Q: The target is the repressor LexA from Bacillota, with this sequence: MHNILTKKQREVLEIIENLMNAKGFAPTVREIRDAVHLASVSTVYTHMEKLKEKGYITWEPSQPRTLRILKTAS

The starting antibody Fv, numbered sequentially along each chain, is: VH: QVQLQQSGPGLVKPSQTLSLTCGISGDSINAGYTVWNWLRQSPSRGLEWLGRTRYYSRWLNDYAVSMKSRITINPDTSRNQFSLQLNSVTPEDTAVYYCARDSGDSDDDDSGVIYVWGRGTLVTVSS VL: QSVLTQPPSASGTPGQRVTISCSGSSSKYRLLLVNWYQQVPGKPPKLLIYYNNKRPSGVSDRFSGSKSGTSASLAISGLQSEDEADYYCEAVVDNIEFPVFGGGTKLTVL

Co-folded model of the target and the binder:
């Protein structure tokens, strides 16, 4: 079972971890966008969906700050 | 709207414990996605983050690495306040101490989280 | 050596544009989200810029922020005497689990 992350997917996951640890609560998609320096939230959602499919993260749709890490990037 | 009211002694002797309290009005200490911080500021060191407490299914505390052996932050939900204890103080702990609120309570927050600050308490550590 | 470095002082004359830098002290300290605070003597810090380049309501558009890699900058255009204050950056820094503050910059006007 192979859940290999692309370089960008790994970067997004690592930034999510960093934001959670530094801020003390789950980041919003907009905070992830600004931290990764991506143009749009839809691009961030695309990466997050891939991370969810690979079992790294989950969240409750339509509810902010419910993002949880299931498996760390290491 | 949300206000922070600090209290505690302004003079502490070396080797004793510094204790400060921050009362919260306009919000609940266990509000979701809210972090309650202690910071301090001195002329020589500038602004330093000391630690935080937050409620995420249970109370969680994080402390600056340099402070970890001496610091305790305690929430008190019945009084809607949180405290700072700093043990074994030296004159280098002389500073203005601030409590501050960091909140991600808004669902879509392009405006970010606004830090609400207490007025500060000067604590002098001197014989 | 601190994680975030700011120049200890900066100066300008009324009407000029001044920038204040905030840098990771090592290339490993990439800045992710940067906030800026203004502090007038005797008062608590006041948020000026959050999340790299955003202004809270009530902050003049003379203040702007930017971030690139390990560096961030606060710009003040049309400098005024009331801008004389201390300025602190604060950031989420790559691989650091807690908020980090710069050492502060004392801005003198005139």
């Amino acid at each position: 079972m192979h859940n290999i992350l692309t370089k960008k997917q790994r970067e997004v996951l690592e930034i999510i971890e960093n934001l959670m640890n530094a801020k003390g609560f789950a980041p919003t998609v907009r905070e992830i966008r600004d931290a990764v320096h991506l143009a749009s939230v839809s691009t961030v959602y695309t990466h997050m969906e891939k991370l969810k499919e690979k079992g790294y993260i989950t969240w409750e749709p339509s509810q902010p700050r419910t993002l949880r890490i299931l498996k760390t990037a290491s | 709207q949300v206000q922070l009211q600090q209290s505690g002694p302004g003079l502490v002797k070396p080797s004793q414990t510094l204790s400060l309290t921050c009362g919260i009005s306009g919000d609940s200490i266990n509000a979701g996605y809210t972090v309650w911080n202690w910071l301090r500021q001195s002329p020589s060191r500038g602004l330093e983050w000391l630690g935080r407490t937050r409620y995420y299914s249970r109370w969680l505390n994080d402390y600056a690495v340099s402070m970890k052996s001496r610091i305790t932050i305690n929430p008190d939900t019945s009084r809607n306040q949180f405290s700072l204890q700093l043990n074994s103080v030296t004159p280098e702990d002389t500073a203005v101490y601030y409590c501050a609120r960091d909140s991600g309570d808004s669902d879509d927050d392009d405006s970010g989280v606004i830090y609400v600050w207490g007025r500060g308490t000067l604590v002098t550590v001197s014989s | 050596q601190s994680v975030l470095t700011q120049p200890p002082s900066a100066s300008g004359t009324p009407g000029q544009r001044v920038t204040i830098s905030c840098s990771g002290s090592s290339s490993k300290y990439r800045l992710l989200l940067v906030n800026w605070y203004q502090q007038v003597p005797g008062k608590p810090p006041k948020l000026l810029i959050y999340y790299n380049n955003k202004r809270p309501s009530g902050v003049s558009d003379r203040f702007s922020g930017s971030k690139s890699g390990t560096s961030a900058s606060l710009a003040i255009s049309g400098l005024q005497s009331e801008d004389e204050a201390d300025y602190y950056c604060e950031a989420v820094v790559d691989n650091i689990e807690f908020p980090v503050f710069g050492g502060g910059t004392k801005l003198t006007v005139l």

A: All structures here are computed, so every effect on binding is a prediction rather than a measurement.

Q: What does heavy Y56W do?

A: The mutant is predicted to bind about as well as the starting design, which remains the baseline. In CDR-H2, tryptophan lies against target Phe25 just as tyrosine does, so the larger ring seems to add little. Heavy Asp107 loses contact with target Pro64.

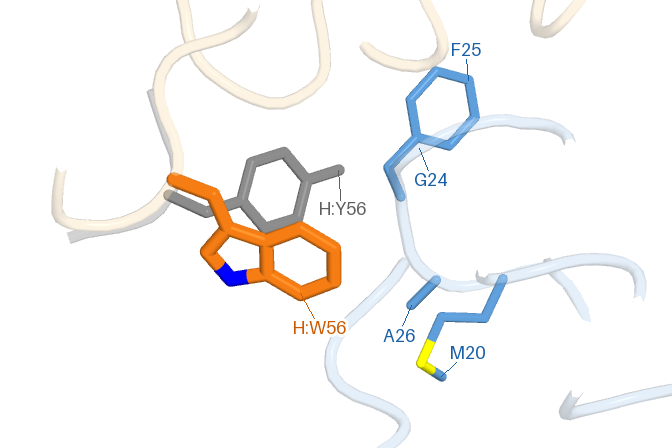
Heavy Y56W near target Gly24 and Phe25, with the old side chain gray, the new one orange and target residues blue. Each close-up shows one of several predicted models, with close polar atoms joined by dashes; some don't hold up in repeat predictions, and the text doesn't count them.

Q: What about heavy V35I with light L32S?

A: This pair is predicted to bind far worse. In the baseline, heavy Val35 in CDR-H1 meets target Phe25, and light Leu32 in CDR-L1 covers target Ile15, Asn18 and Ala35. Serine may be too small and polar for that patch, or isoleucine may crowd Phe25, but the mutant has no reliable pose to settle it.

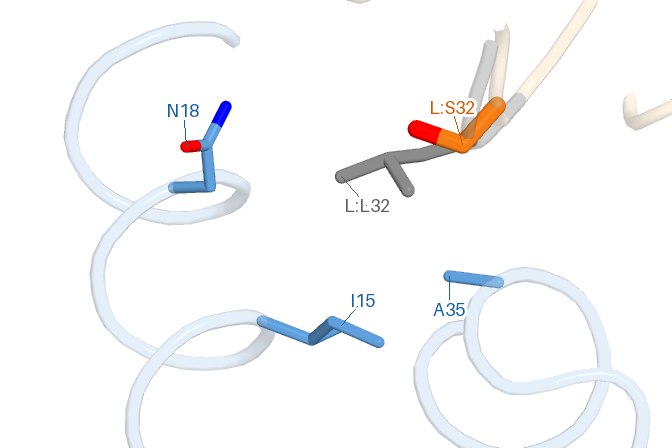
Light L32S overlaid on the baseline pose, with target Ile15, Asn18 and Ala35.

Q: And heavy S103P?

A: It is predicted to bind far worse, with no dependable placement on the target. Heavy Ser103 only grazes target Phe25, so contacts do not explain the drop. Proline removes a backbone NH and restricts the chain, which may distort CDR-H3.

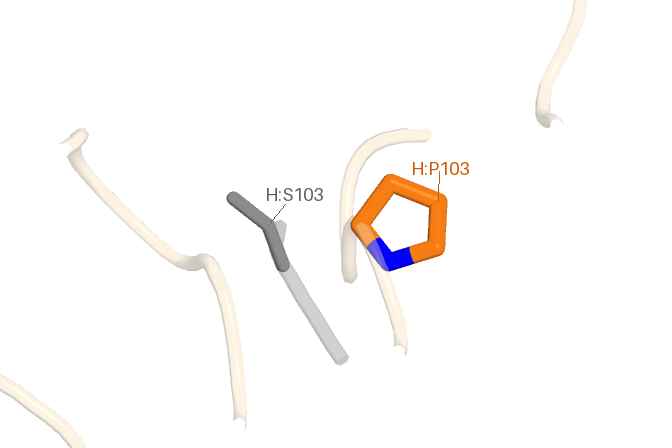
Heavy S103P, with no target residue close enough to draw.

Q: How does light E97D/F98G fare?

A: The mutant is predicted to bind worse. In CDR-L3, light Glu97 rests against target Asn21, while light Phe98 brushes target Ala22. The new pose is uncertain, but shortening the acid could cost contact, and replacing a ring with glycine could loosen the loop.

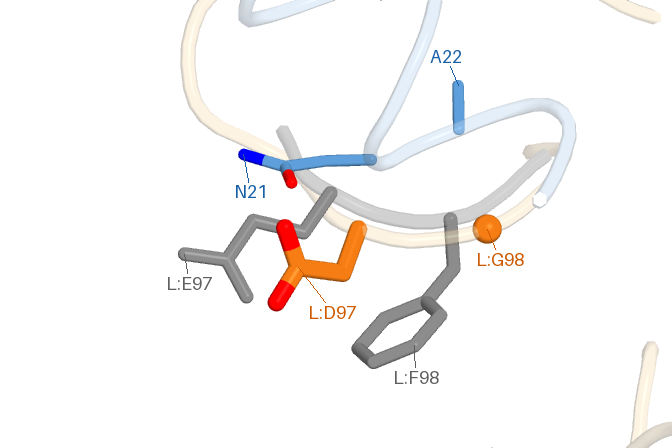
Light E97D/F98G beside target Asn21 and Ala22.

Q: What happens with light E97Q?

A: Predicted binding is essentially unchanged, and the baseline stays. Glutamine keeps the contact with target Asn21 and adds a hydrogen bond to it. Elsewhere, target Lys23 trades its salt bridge with heavy Asp102 for a hydrogen bond to the heavy Gly112 backbone, and heavy Asp107 leaves target Pro64. These shifts may cancel out.

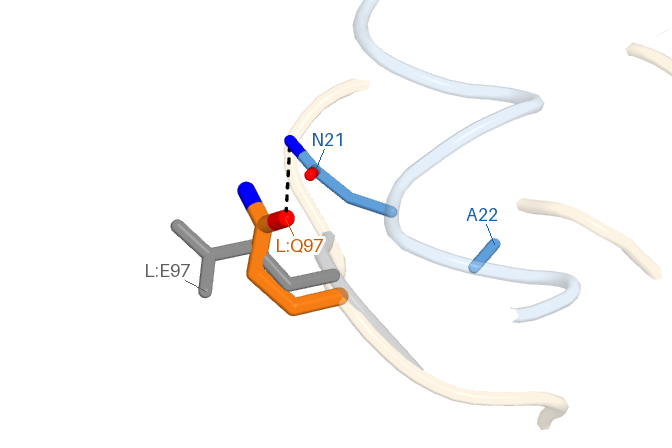
Light E97Q beside target Asn21 and Ala22.

Q: And light E97P?

A: This mutant is predicted to bind better and becomes the baseline. Proline only skims target Asn21 and Ala22. Light Asp94 gains a hydrogen bond to target Asn18, while the backbones of light Val93 and Ile96 lose theirs, and heavy Asp107 leaves target Pro64. The contacts offer no clear reason for the gain; proline may hold CDR-L3 in a favorable shape.

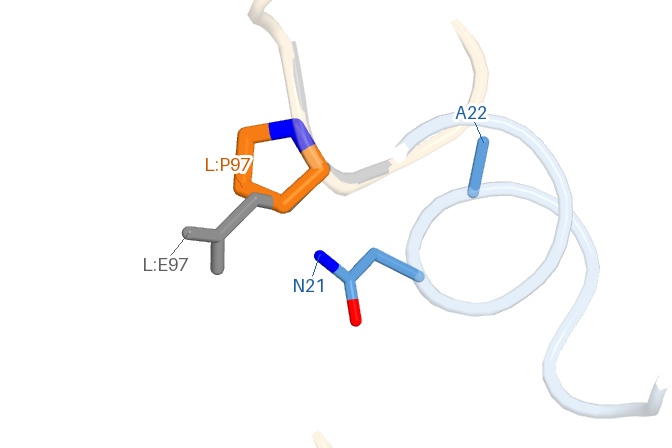
Light E97P beside target Asn21 and Ala22.

Q: What comes of light L31S/F98G?

A: It is predicted to bind far worse, and its pose is unresolved. Light Leu31 in CDR-L1 has no persistent target contact, and light Phe98 only brushes target Asn21 and Ala22. With so little direct contact at stake, either hydrophobic side chain may be supporting the antibody's own loops.

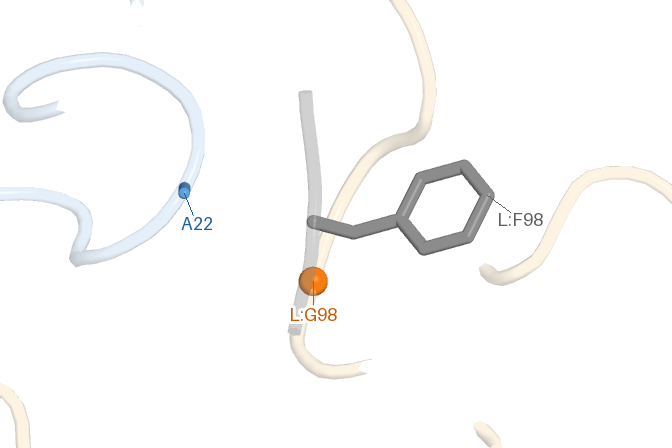
Light F98G overlaid on the baseline pose, with target Ala22.

Q: What about light L32G/P97N/F98G?

A: The combination is predicted to bind far worse. It removes the leucine lying against target Ile15 and Asn18, along with the proline and phenylalanine at the edge of target Asn21 and Ala22. No trustworthy pose emerges. Lost packing and floppier loops are both plausible causes.

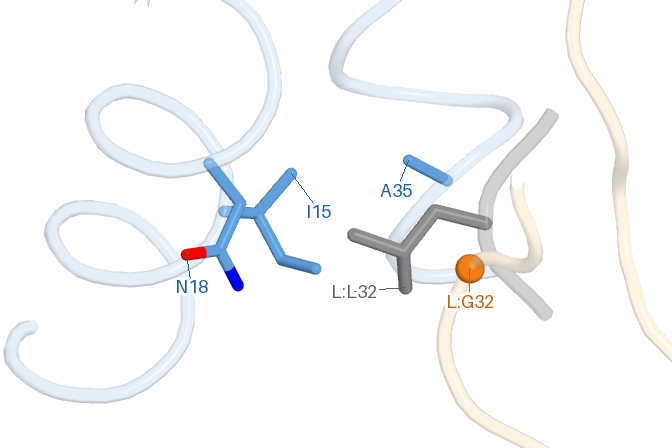
Light L32G with target Ile15, Asn18 and Ala35.

Q: How does heavy G104L/V113E do?

A: The pair is predicted to bind better, and both CDR-H3 substitutions enter the baseline. Heavy Leu104 keeps glycine's backbone hydrogen bond to target Arg65 and adds side-chain contact with target Lys23, Phe25 and Arg65. Heavy Tyr33, Arg54 and Tyr56 also gain contact with Phe25, while heavy Glu113 gives up valine's faint touch on Lys23. Leucine plausibly fills a gap between the ring and the nonpolar stems of the basic residues, though neither substitution is tested alone.

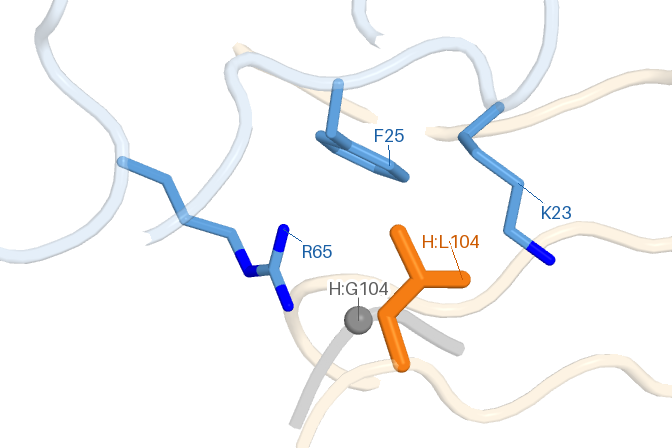
Heavy G104L among target Lys23, Phe25 and Arg65.

Q: And heavy Y56H with light D94S/N95L?

A: This set is predicted to bind better and is carried forward as the baseline. Heavy His56 keeps a ring against target Phe25. Light Ser94 loses aspartate's hydrogen bond to target Asn18, but light Leu95 retains its backbone bond to that residue and light Ile96 regains one. CDR-L3 may sit better against Asn18, although no single substitution can take the credit.

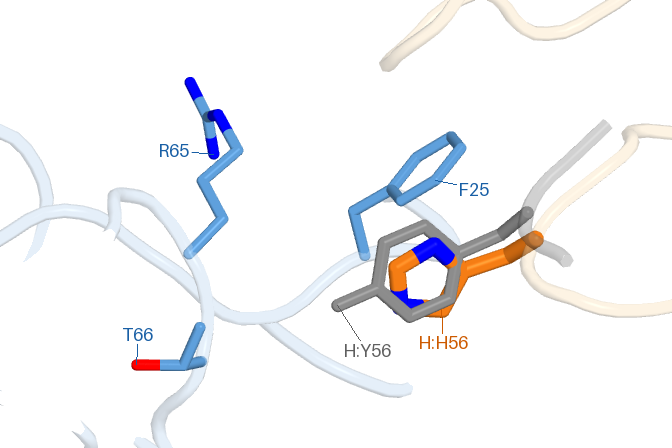
Heavy Y56H near target Phe25, Arg65 and Thr66.

Q: What does light Y51F do?

A: It is predicted to bind far worse. The CDR-L2 ring still lies against target Glu31, but without the hydroxyl it cannot hydrogen-bond to it. That probably leaves a partly covered carboxylate short of a partner. Heavy Tyr33 also loses contact with target Pro64, and heavy Leu104 with target Lys23. A new salt bridge between heavy Asp105 and target Arg65 does not make up the difference.

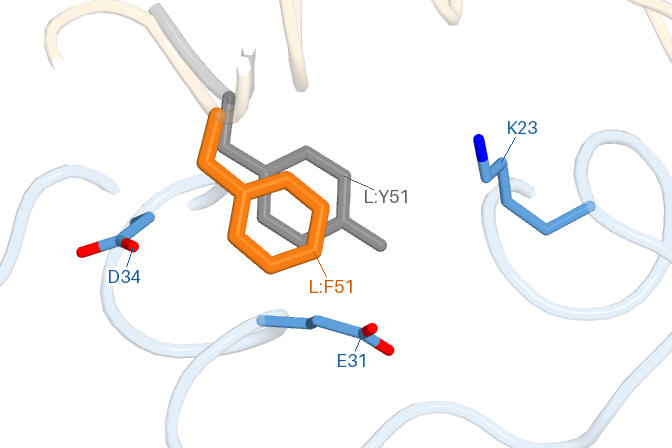
Light Y51F with target Lys23, Glu31 and Asp34.

Q: What about heavy Y33M/R54S with light V93I?

A: The mutant is predicted to bind far worse. Heavy Met33 in CDR-H1 still meets target Phe25, Pro64 and Arg65 but lacks tyrosine's hydrogen bond to the Pro64 backbone. Heavy Ser54 in CDR-H2 touches Phe25 but loses arginine's bond to the target Gly24 backbone, which heavy His56 picks up. Light Ile93 keeps its backbone bond to target Asn18, and heavy Leu104 leaves target Lys23. The heavy substitutions look the likelier cause.

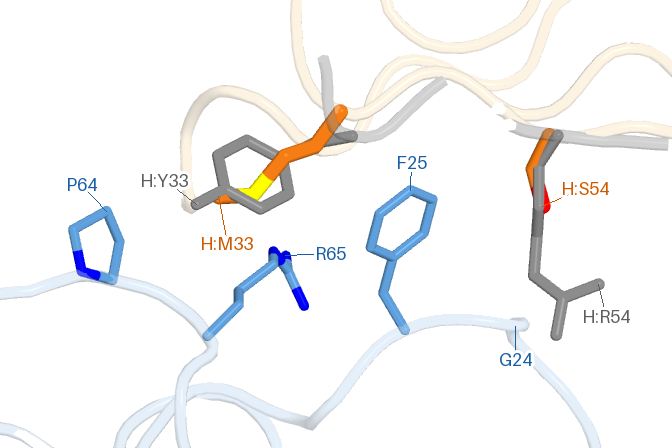
Heavy Y33M/R54S with target Gly24, Phe25, Pro64 and Arg65.

Q: And heavy R54I?

A: On its own, this substitution is predicted to bind worse. Isoleucine preserves contact with target Gly24 and Phe25 but cannot donate a hydrogen bond to the Gly24 backbone. Arginine's polar tip therefore seems to contribute something that nonpolar contact does not replace.

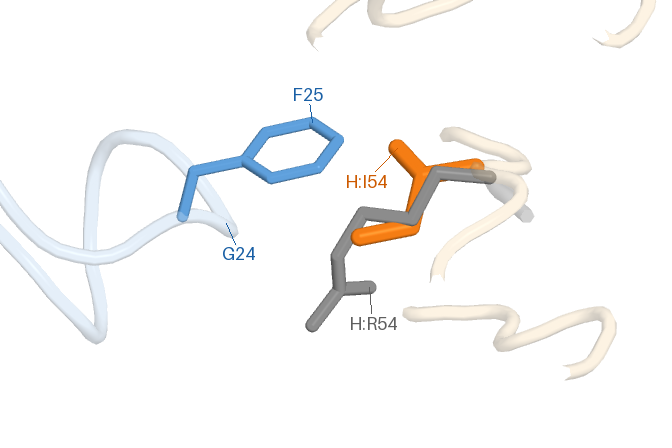
Heavy R54I with target Gly24 and Phe25.

Q: How does heavy V35Y/L104M with light I96Q fare?

A: It is predicted to bind far worse, without a credible pose. In the baseline, heavy Val35 and Leu104 both touch target Phe25, and light Ile96 bonds to target Asn18 through its backbone. Tyrosine could overfill the space beside Phe25, but the methionine and glutamine may also contribute.

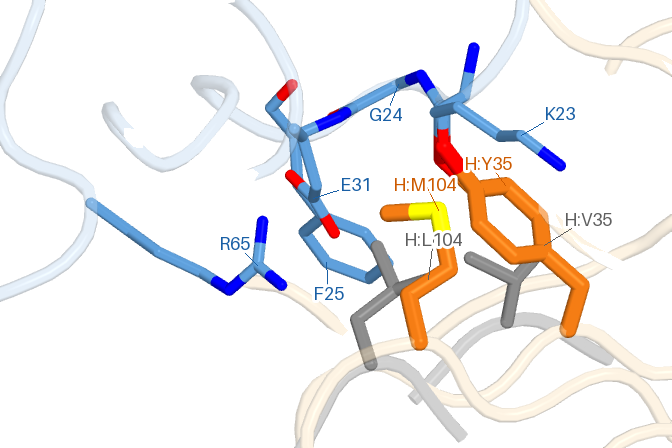
Heavy V35Y/L104M with target Lys23, Phe25, Glu31 and Arg65.

Q: What happens with heavy R52W and light V92G?

A: Together they are predicted to bind far worse. Heavy Arg52 in CDR-H2 hydrogen-bonds to the backbone of target Asn21 and Ala22, and light Val92 in CDR-L3 nestles against target Asn18, Leu19, Ala22 and Lys23. The mutant cannot be placed reliably, but tryptophan is unlikely to reproduce arginine's bonds, and glycine would leave a hollow.

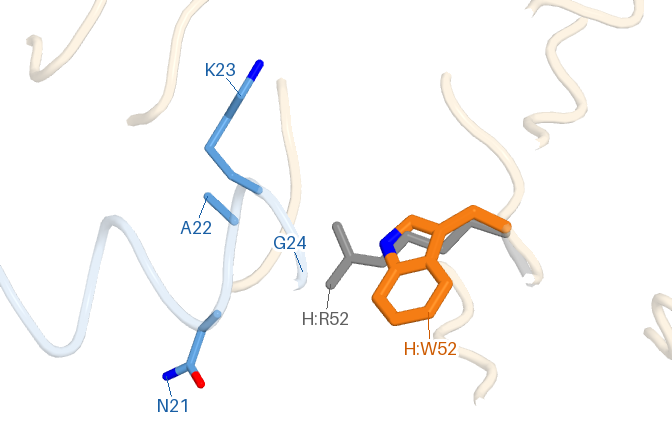
Heavy R52W overlaid on the baseline pose, with target Asn21, Ala22, Lys23 and Gly24.

Q: And heavy Y33V/T34W?

A: This mutant is predicted to bind far worse. Heavy Val33 keeps none of tyrosine's hold on target Phe25, Pro64 and Arg65, and heavy Trp34 loses threonine's slight touch on Phe25. Heavy His56 also leaves Phe25, while heavy Asp102 and Leu104 disengage from target Lys23. Such widespread losses suggest that reshaping CDR-H1 unsettles its neighbors.

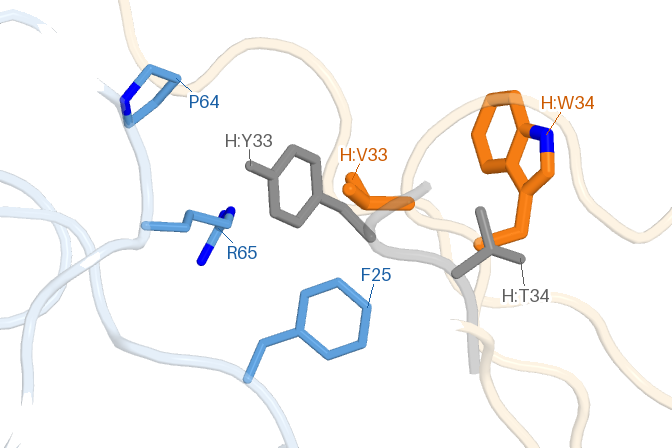
Heavy Y33V/T34W with target Phe25, Pro64 and Arg65.

Q: What about heavy R54G/H56N with light F98L?

A: The set is predicted to bind far worse. Heavy Gly54 loses arginine's contacts with target Gly24 and Phe25, including the hydrogen bond. Heavy Asn56 still meets Phe25, and light Leu98 still grazes target Ala22. Light Leu33 gains contact with target Glu31, while heavy Tyr33 leaves target Pro64. Losing arginine probably matters, as R54I suggests, but its share here is unknown.

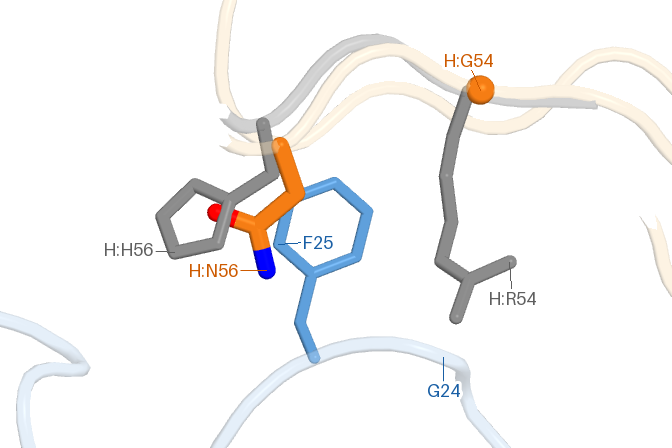
Heavy R54G/H56N with target Gly24 and Phe25.

Q: Which design comes out best?

A: The one with heavy Y56H/G104L/V113E and light D94S/N95L/E97P. It is predicted to bind far better than the start, with a confidently modeled interface, and its sequence is: VH: QVQLQQSGPGLVKPSQTLSLTCGISGDSINAGYTVWNWLRQSPSRGLEWLGRTRYHSRWLNDYAVSMKSRITINPDTSRNQFSLQLNSVTPEDTAVYYCARDSLDSDDDDSGEIYVWGRGTLVTVSS VL: QSVLTQPPSASGTPGQRVTISCSGSSSKYRLLLVNWYQQVPGKPPKLLIYYNNKRPSGVSDRFSGSKSGTSASLAISGLQSEDEADYYCEAVVSLIPFPVFGGGTKLTVL

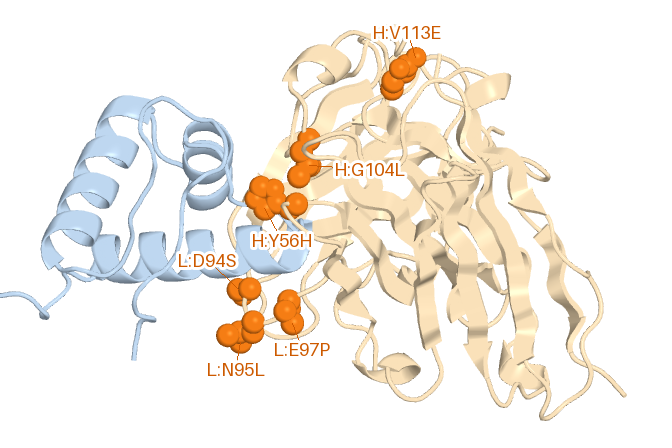
The final complex, with the target pale blue, the binder pale orange and side chains that differ from the start as orange spheres.

Q: What does this target want from a binder?

A: The predictions favor surrounding target Phe25 with rings at heavy 33 and 56, a compact valine at heavy 35 and leucine at heavy 104. They also favor nonpolar light Leu32, Leu33 and Val92 against the helical surface around target Ile15, Leu19, Ala22 and Ala35. Most of this evidence comes from combined substitutions.

Among hydrogen bonds, the best supported are light Tyr51 to target Glu31 and heavy Arg54 to the target Gly24 backbone. Heavy Arg52 and Tyr33 also bond to target backbone, while CDR-L3, with proline at light 97, offers its own backbone to target Asn18. The model pairs heavy Asp102, light Arg30 and light Lys54 with target Lys23, Glu11 and Asp34, respectively, though none is substituted.

The predictions argue against removing those hydrogen-bond donors or putting proline at heavy 103. More tentatively, they disfavor enlarging heavy Val35 and shrinking light Leu32, Val92 or Phe98, even though Phe98 makes little contact with the target.